User: The target is a GIY-YIG domain-containing protein.

Target sequence: MEVTVYILRCSDGSYYTGLTKQEVEARVWEHNEGIYDGYTSKRRPVELVFTETYDRIIDAIARERQIKGWSRVKKEALVALAYERLPELASRKRR

Starting nanobody, numbered sequentially along the chain: EVQLVESGGGLVQPGRSLTLSCAASGFAFSNKNMGWYRQAPGKQRELVAAIVDGSTKYADSVKGRFTISRDNAKNSIYLQMNSLRPEDTALYYCAAWLRILGIRETYWGQGTQVTVSS

Structure prediction before any mutation:
């Protein structure tokens, strides 16, 4: 069973960290539709900028909590490293 | 196991009305965010109506014509569709947007077809 940690860049430049067991692109679409009232609905549009997949739920939860505690600069560093190291992520447009 | 079962679709003439139902099971129903999507052939899925944190939301194309409602006693949501138009033709899906242990999961029914045609 896979759980994905994902990061969205919001319209104001801030970051949202979330978890899903399902397709991340569907979660992004739901955030942009305002289905999840709160942080992202007020800062639309949002863009998927990072994913990390874990086999165990507890590892994904721990990672998500870790990233949420990071400064904006630290989140940006993580996103930039993933972008540089994974050309597939850089070329991914949509599903 | 979460199950969502849509019903009430059919063939109707323009200008007429139809009520869709979605029976939910396998989760604590009250106060969950739920809604209706539709997808026409060759088009992207679009949100039609939702109940989110007790408030209703509607796509601009259906405002004033469609009404979403909830009956907690029957574990069901409904979509009342009035003044139907040919462009409302689509497969209509019930959705539940759940958050389980902080993990976001969306559940879908099989869909019910609505066809608006002379």
């Amino acid at each position: 069973m896979e759980v994905t940690v994902y990061i969205l860049r919001c319209s104001d430049g801030s970051y949202y960290t979330g978890l899903t067991k399902q397709e991340v692109e569907a979660r992004v679409w739901e955030h942009n539709e305002g289905i999840y009232d709160g942080y992202t609905s007020k800062r639309r549009p949002v863009e998927l900028v990072f994913t990390e997949t874990y086999d165990r739920i507890i590892d994904a939860i721990a990672r998500e909590r870790q990233i949420k505690g990071w400064s904006r600069v630290k989140k940006e560093a993580l996103v930039a490293l993933a972008y540089e190291r994974l050309p597939e992520l850089a070329s991914r447009k949509r599903r | 196991e979460v199950q969502l079962v849509e019903s009430g679709g059919g063939l109707v003439q323009p200008g007429r009305s139809l009520t869709l139902s979605c029976a939910a099971s396998g989760f604590a129903f009250s106060n969950k965010n739920m809604g209706w999507y539709r997808q026409a052939p060759g088009k992207q899925r679009e949100l039609v109506a939702a109940i989110v944190d007790g408030s209703t939301k509607y796509a601009d194309s259906v405002k004033g014509r469609f009404t979403i409602s909830r009956d907690n006693a029957k574990n069901s949501i409904y979509l009342q569709m009035n003044s139907l138009r040919p462009e409302d033709t689509a497969l209509y899906y019930c959705a539940a947007w759940l958050r389980i242990l902080g993990i976001r999961e969306t559940y879908w029914g099989q869909g019910t077809q609505v066809t608006v045609s002379s």

All structures and binding effects here are computed predictions, not experimental measurements.

The first step is E105D in the binder's CDR3, where E105 rests against the target's K21 and forms a salt bridge with it. Should I expect this to leave binding intact, or change it?

Advisor: Change it, for the better, in the predictions. D105 keeps the K21 contacts, touches the target's Q22, pairs with R27, and hydrogen-bonds to T20 and the backbone of K21 and Q22. The shorter side chain probably places its carboxylate closer to these partners. This becomes the working design.

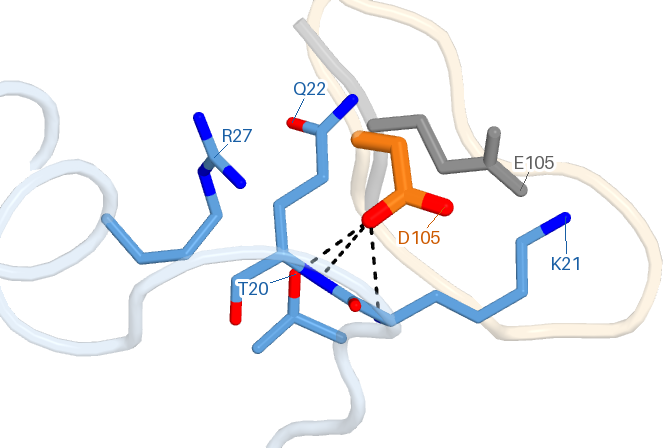
E105D beside the target's T20, K21, Q22 and R27, with the old side chain gray, the new one orange and target residues blue. These views use one predicted model apiece and draw its polar contacts as dashes; the text follows the consensus of the predictions, so the two can differ.

User: The binder's neighbouring T106 hydrogen-bonds to the target's R27 and E30, and through its backbone to Q22. Is T106Q enhancing, neutral or detrimental for affinity?

Advisor: Strongly detrimental, as modelled. No reliable bound arrangement emerges. Glutamine may be too long to reproduce threonine's close hydrogen bonds, and T106 stays.

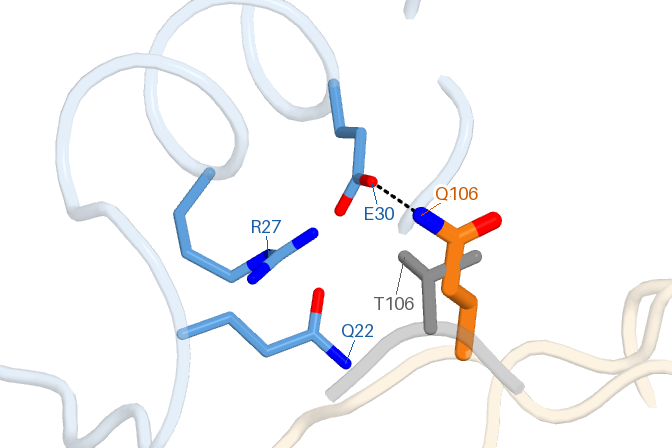
T106Q with the target's Q22, R27 and E30.

User: The binder's D105 engages the target's T20, K21, Q22 and R27. Is binding worse or better with D105P?

Advisor: Predicted to be far worse, and the binder cannot be placed with confidence. Proline removes the carboxylate and constrains the backbone, either of which could be responsible.

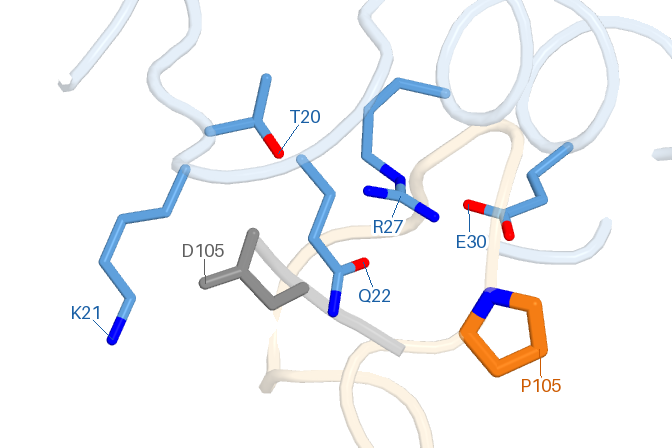
D105P laid onto the earlier design's pose, near the target's T20, K21, Q22 and R27.

User: I103 in CDR3 lies against the target's V3, L19, T20, K21 and I57. What's the verdict on I103M?

Advisor: Unfavourable, with much weaker predicted binding. Methionine reaches the same residues, but the binder's D105 loses its salt bridge to the target's K21. A flexible chain may brace the loop less well than branched isoleucine.

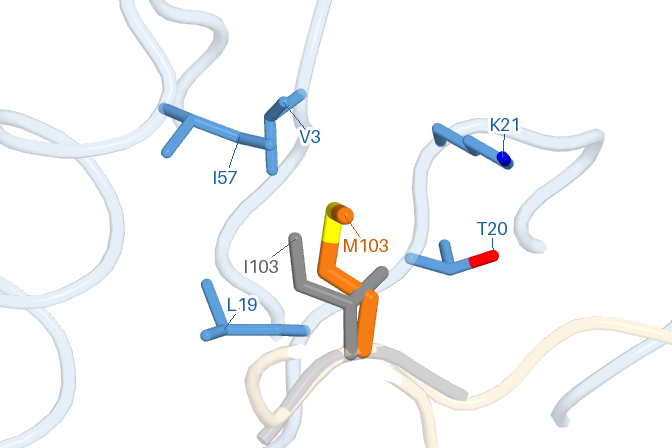
I103M among the target's V3, L19, T20, K21 and I57.

User: D53 in CDR2 touches the target's D37, another negative residue. Is the interaction likely to be reinforced by D53S?

Advisor: Yes, likely reinforced, according to the predictions. S53 still touches D37 and now hydrogen-bonds to it, so a neutral hydroxyl presumably turns repulsion into attraction. The working design is now E105D+D53S.

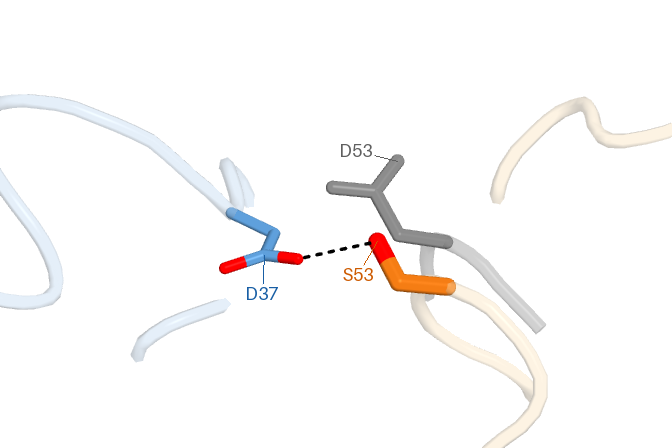
D53S next to the target's D37.

User: The binder's D105 now bonds with the target's T20, K21 and Q22. Should I expect D105F to leave binding intact, or change it?

Advisor: Expect a large change for the worse. The modelling finds no dependable complex. A bulky phenyl ring offers neither charge nor hydrogen bonds, and probably suits this polar spot poorly.

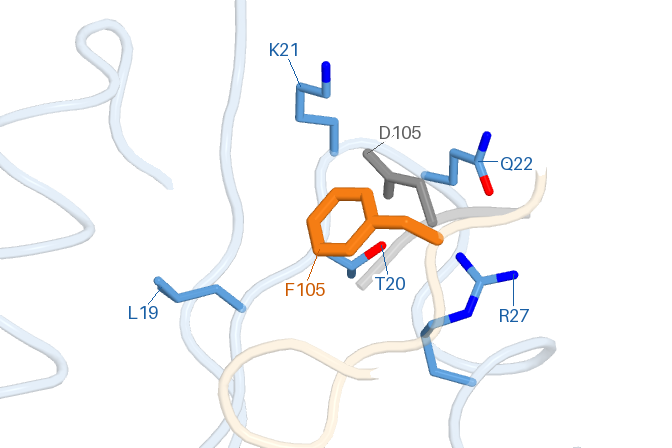
D105F laid onto the earlier design's pose, near the target's L19, T20, K21, Q22 and R27.

User: The binder's I103 currently contacts the target's V3, L19, T20 and K21. How would you classify I103L: enhancing, neutral or detrimental?

Advisor: Highly detrimental to predicted affinity, with the binder's placement left uncertain. Leucine matches isoleucine in size and greasiness but branches further from the backbone, which suggests that shape matters here.

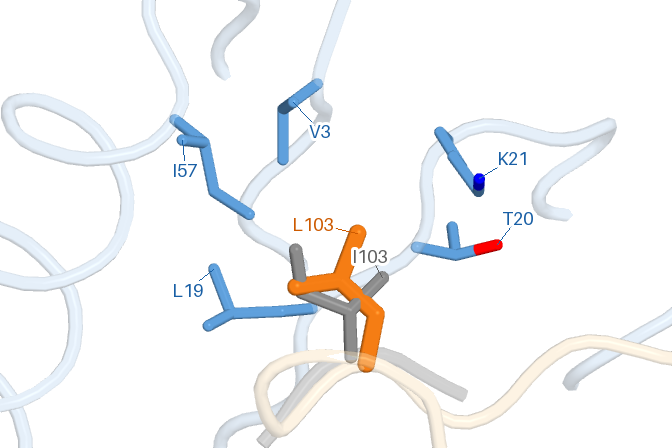
I103L with the target's V3, L19, T20, K21 and I57.

User: R99 in CDR3 sits near the target's K68, which is also positive. Is binding worse or better with R99L?

Advisor: Neither; predicted binding is about unchanged. L99 makes no lasting contact, and the binder's I103 loses touch with the target's V3. Any relief from repulsion may be small or offset, and the working design keeps R99.

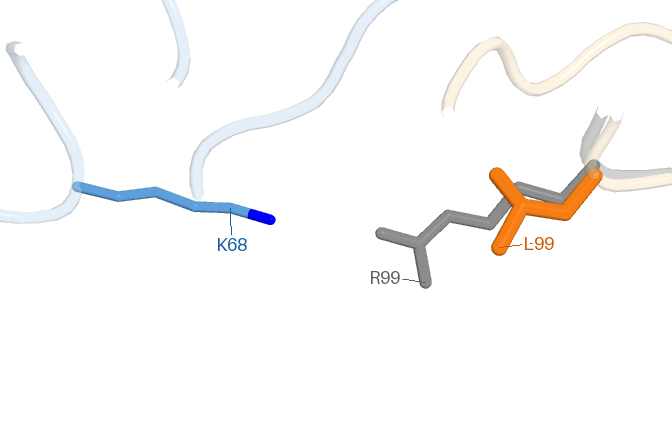
R99L near the target's K68.

User: The next step returns to the binder's T106, bonded to the target's Q22, R27 and E30. What's the verdict on T106K?

Advisor: Very unfavourable for computed binding, with no trustworthy structure. Lysine could in principle pair with E30, but it would also approach the positive R27. As with glutamine, excess length is a plausible problem.

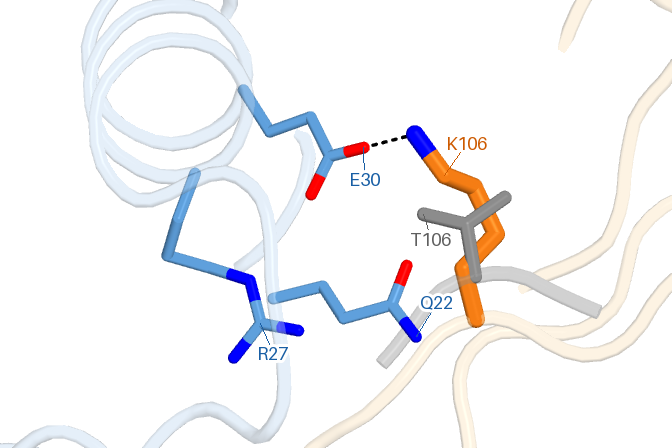
T106K beside the target's Q22, R27 and E30.

User: The binder's I103 meets the target's V3, L19, T20 and K21. Is the interaction likely to be reinforced by I103V?

Advisor: No, likely undermined, the predictions say. V103 keeps the target's L19, T20 and K21 and touches I57, but loses V3. The drop is milder than with leucine or methionine, perhaps because valine shares isoleucine's branching.

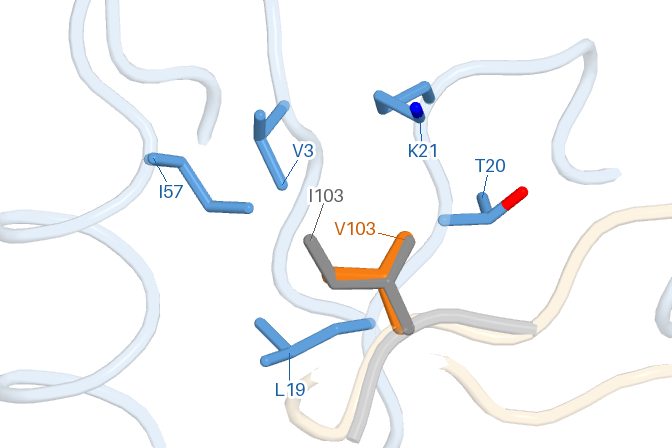
I103V among the target's V3, L19, T20, K21 and I57.

User: R99E reverses the binder's charge near the target's K68. Should I expect binding to stay intact, or change?

Advisor: Expect it to change, much for the worse. E99 finds no steady partner, and the binder shifts. Its N33 trades a bond to the target's I35 backbone for one to E30, its A50 replaces its L47 against the target's W29, and its V52 leaves I35. These contacts do not explain why it moves.

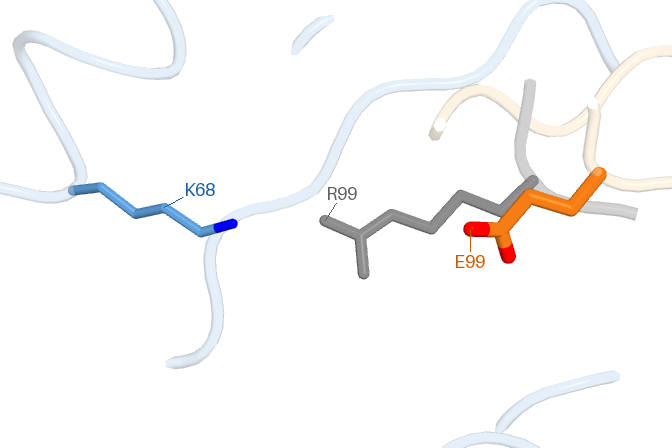
R99E with the target's K68.

User: W97 in CDR3 hydrogen-bonds to the target's E30 and leans on E30 and I35. Is W97H enhancing, neutral or detrimental?

Advisor: Enhancing, as computed. H97 keeps those contacts and adds the target's Y36, while the binder's framework Y37 settles against the target's W29. The smaller ring may allow a closer fit. The working design becomes E105D+D53S+W97H.

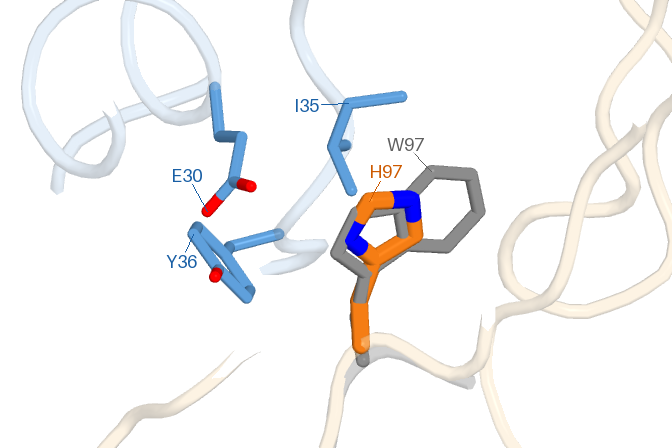
W97H among the target's E30, I35 and Y36.

User: I103Y puts a ring where the binder's isoleucine meets the target's V3, L19, T20 and K21. Is binding worse or better?

Advisor: Worse, by a wide predicted margin. Y103 touches the target's L19, K21 and I57 and hydrogen-bonds to K21, but loses V3 and T20. The new bond apparently cannot make up for a poorer fit.

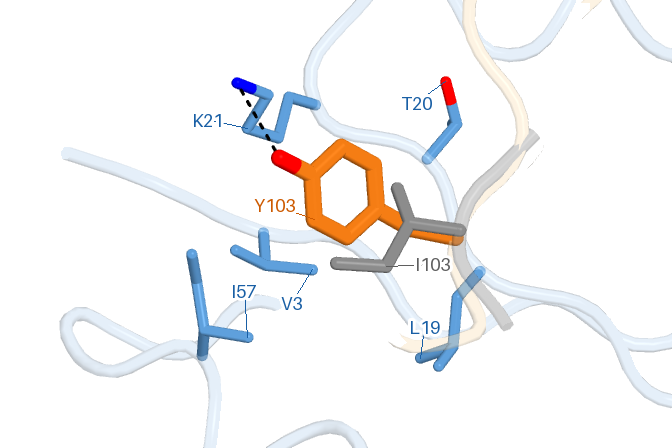
I103Y with the target's V3, L19, T20, K21 and I57.

User: D105E restores glutamate where the binder's aspartate bonds with the target's T20, K21 and Q22. What's the verdict?

Advisor: Unfavourable, with far weaker modelled binding. E105 keeps only its packing and salt bridge with K21. The binder's R104 gains the target's H31, while its H97 loses the target's Y36. Charge alone seems insufficient without aspartate's hydrogen bonds.

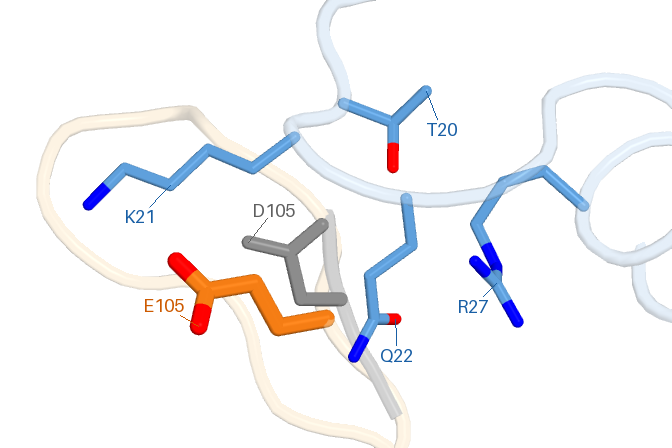
D105E beside the target's T20, K21, Q22 and R27.

User: R99K keeps the binder's positive charge near the target's K68. Is this substitution likely to reinforce the interaction?

Advisor: No, the predictions leave it about as is. K99 also lies near K68, so presumably little changes, and R99 stays.

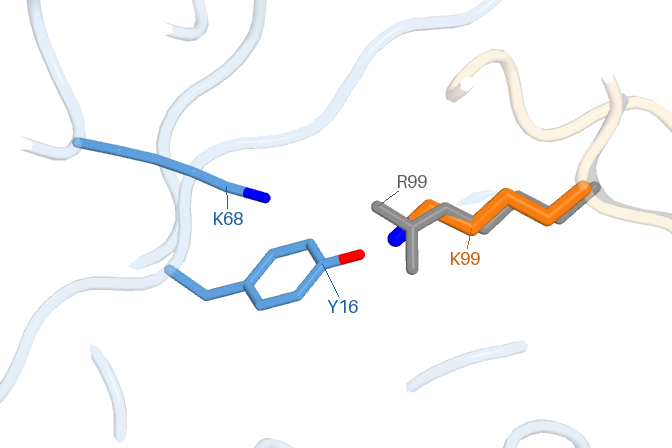
R99K near the target's Y16 and K68.

User: R104 in CDR3 hydrogen-bonds to the target's Y16, rests on Y36, and bonds through its backbone to L19 and T20. Should I expect R104A to change binding?

Advisor: Yes, expect it to be much worse. A104 retains only Y36. The binder's H97 also stops nestling against the target's E30 and Y36, and its R99 moves away from the target's K68. Since even the backbone bonds vanish, arginine probably anchors the loop.

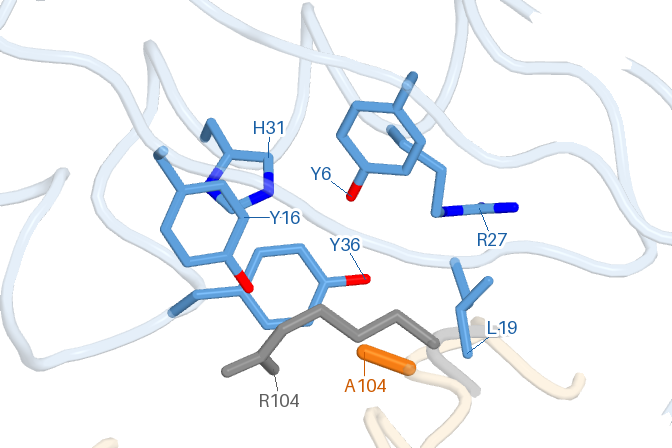
R104A among the target's Y16, L19, H31 and Y36.

User: K57 in CDR2 hydrogen-bonds to the backbone of the target's E33. Is K57Y enhancing, neutral or detrimental?

Advisor: Severely detrimental in the predictions, which give no convincing complex. A rigid ring may be unable to reach that backbone as flexible lysine does.

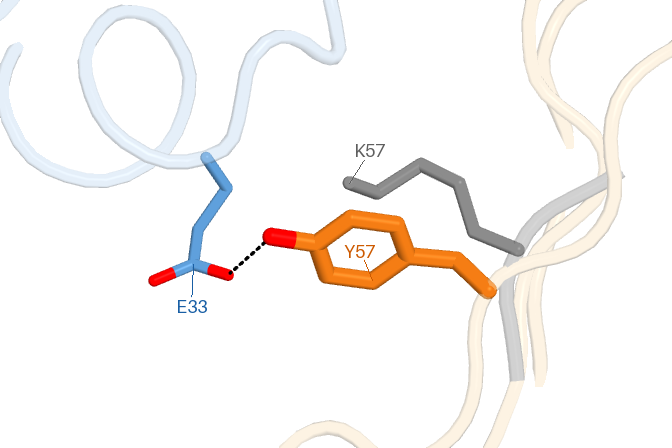
K57Y next to the target's E33.

User: N33 in CDR1 hydrogen-bonds to the backbone of the target's I35. Is binding worse or better with N33I?

Advisor: Worse, as modelled. I33 touches the target's Y36 but loses the bond, and the binder's S53 no longer lies snugly against the target's D37. The nonpolar contact seems a poor exchange.

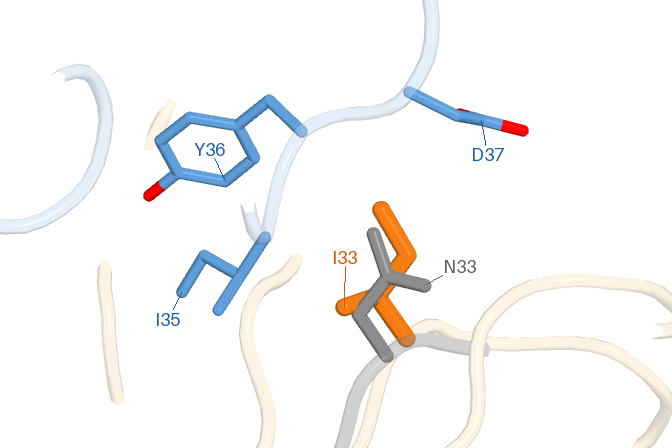
N33I with the target's I35, Y36 and D37.

User: D105K reverses the binder's charge where aspartate engages the target's T20, K21 and Q22. What's the verdict on this step?

Advisor: Very unfavourable for predicted binding, with no reliable placement. Lysine probably repels K21 and cannot accept aspartate's hydrogen bonds.

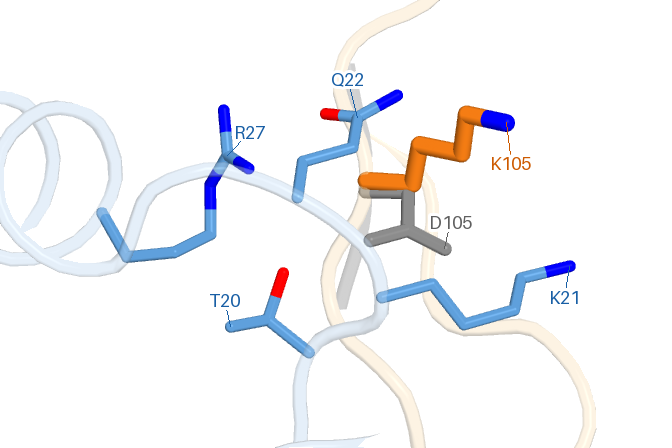
D105K laid onto the earlier design's pose, near the target's T20, K21, Q22 and R27.

User: Which design comes out best?

Advisor: E105D+D53S+W97H, predicted to bind far better than the start, with a confidently modelled interface.

Its sequence: EVQLVESGGGLVQPGRSLTLSCAASGFAFSNKNMGWYRQAPGKQRELVAAIVSGSTKYADSVKGRFTISRDNAKNSIYLQMNSLRPEDTALYYCAAHLRILGIRDTYWGQGTQVTVSS

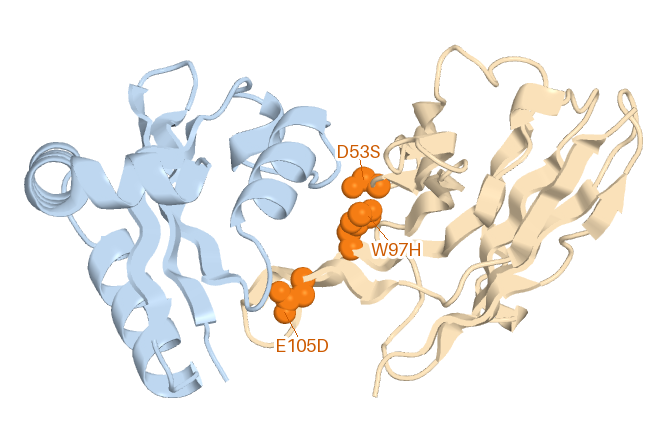
The final complex, with the target pale blue, the binder pale orange and the side chains that differ from the start as orange spheres.

User: What does this target want from a binder?

Advisor: The predictions favour a closely fitted CDR3. They prefer isoleucine at 103 against the target's V3 and L19, arginine at 104 by its Y16 and Y36, aspartate at 105 for its T20, K21 and Q22, and threonine at 106 for its R27 and E30. Histidine at 97 suits the target's E30, I35 and Y36.

Around that core, they favour hydrogen-bond donors on the binder: N33 and K57 for the target's backbone, and neutral S53 for its D37. Binder position 99 tolerates leucine or lysine.

They argue against acidic residues at binder positions 53 and 99, reshaping 103, trimming 104, replacing the short acid at 105, and long side chains at 106.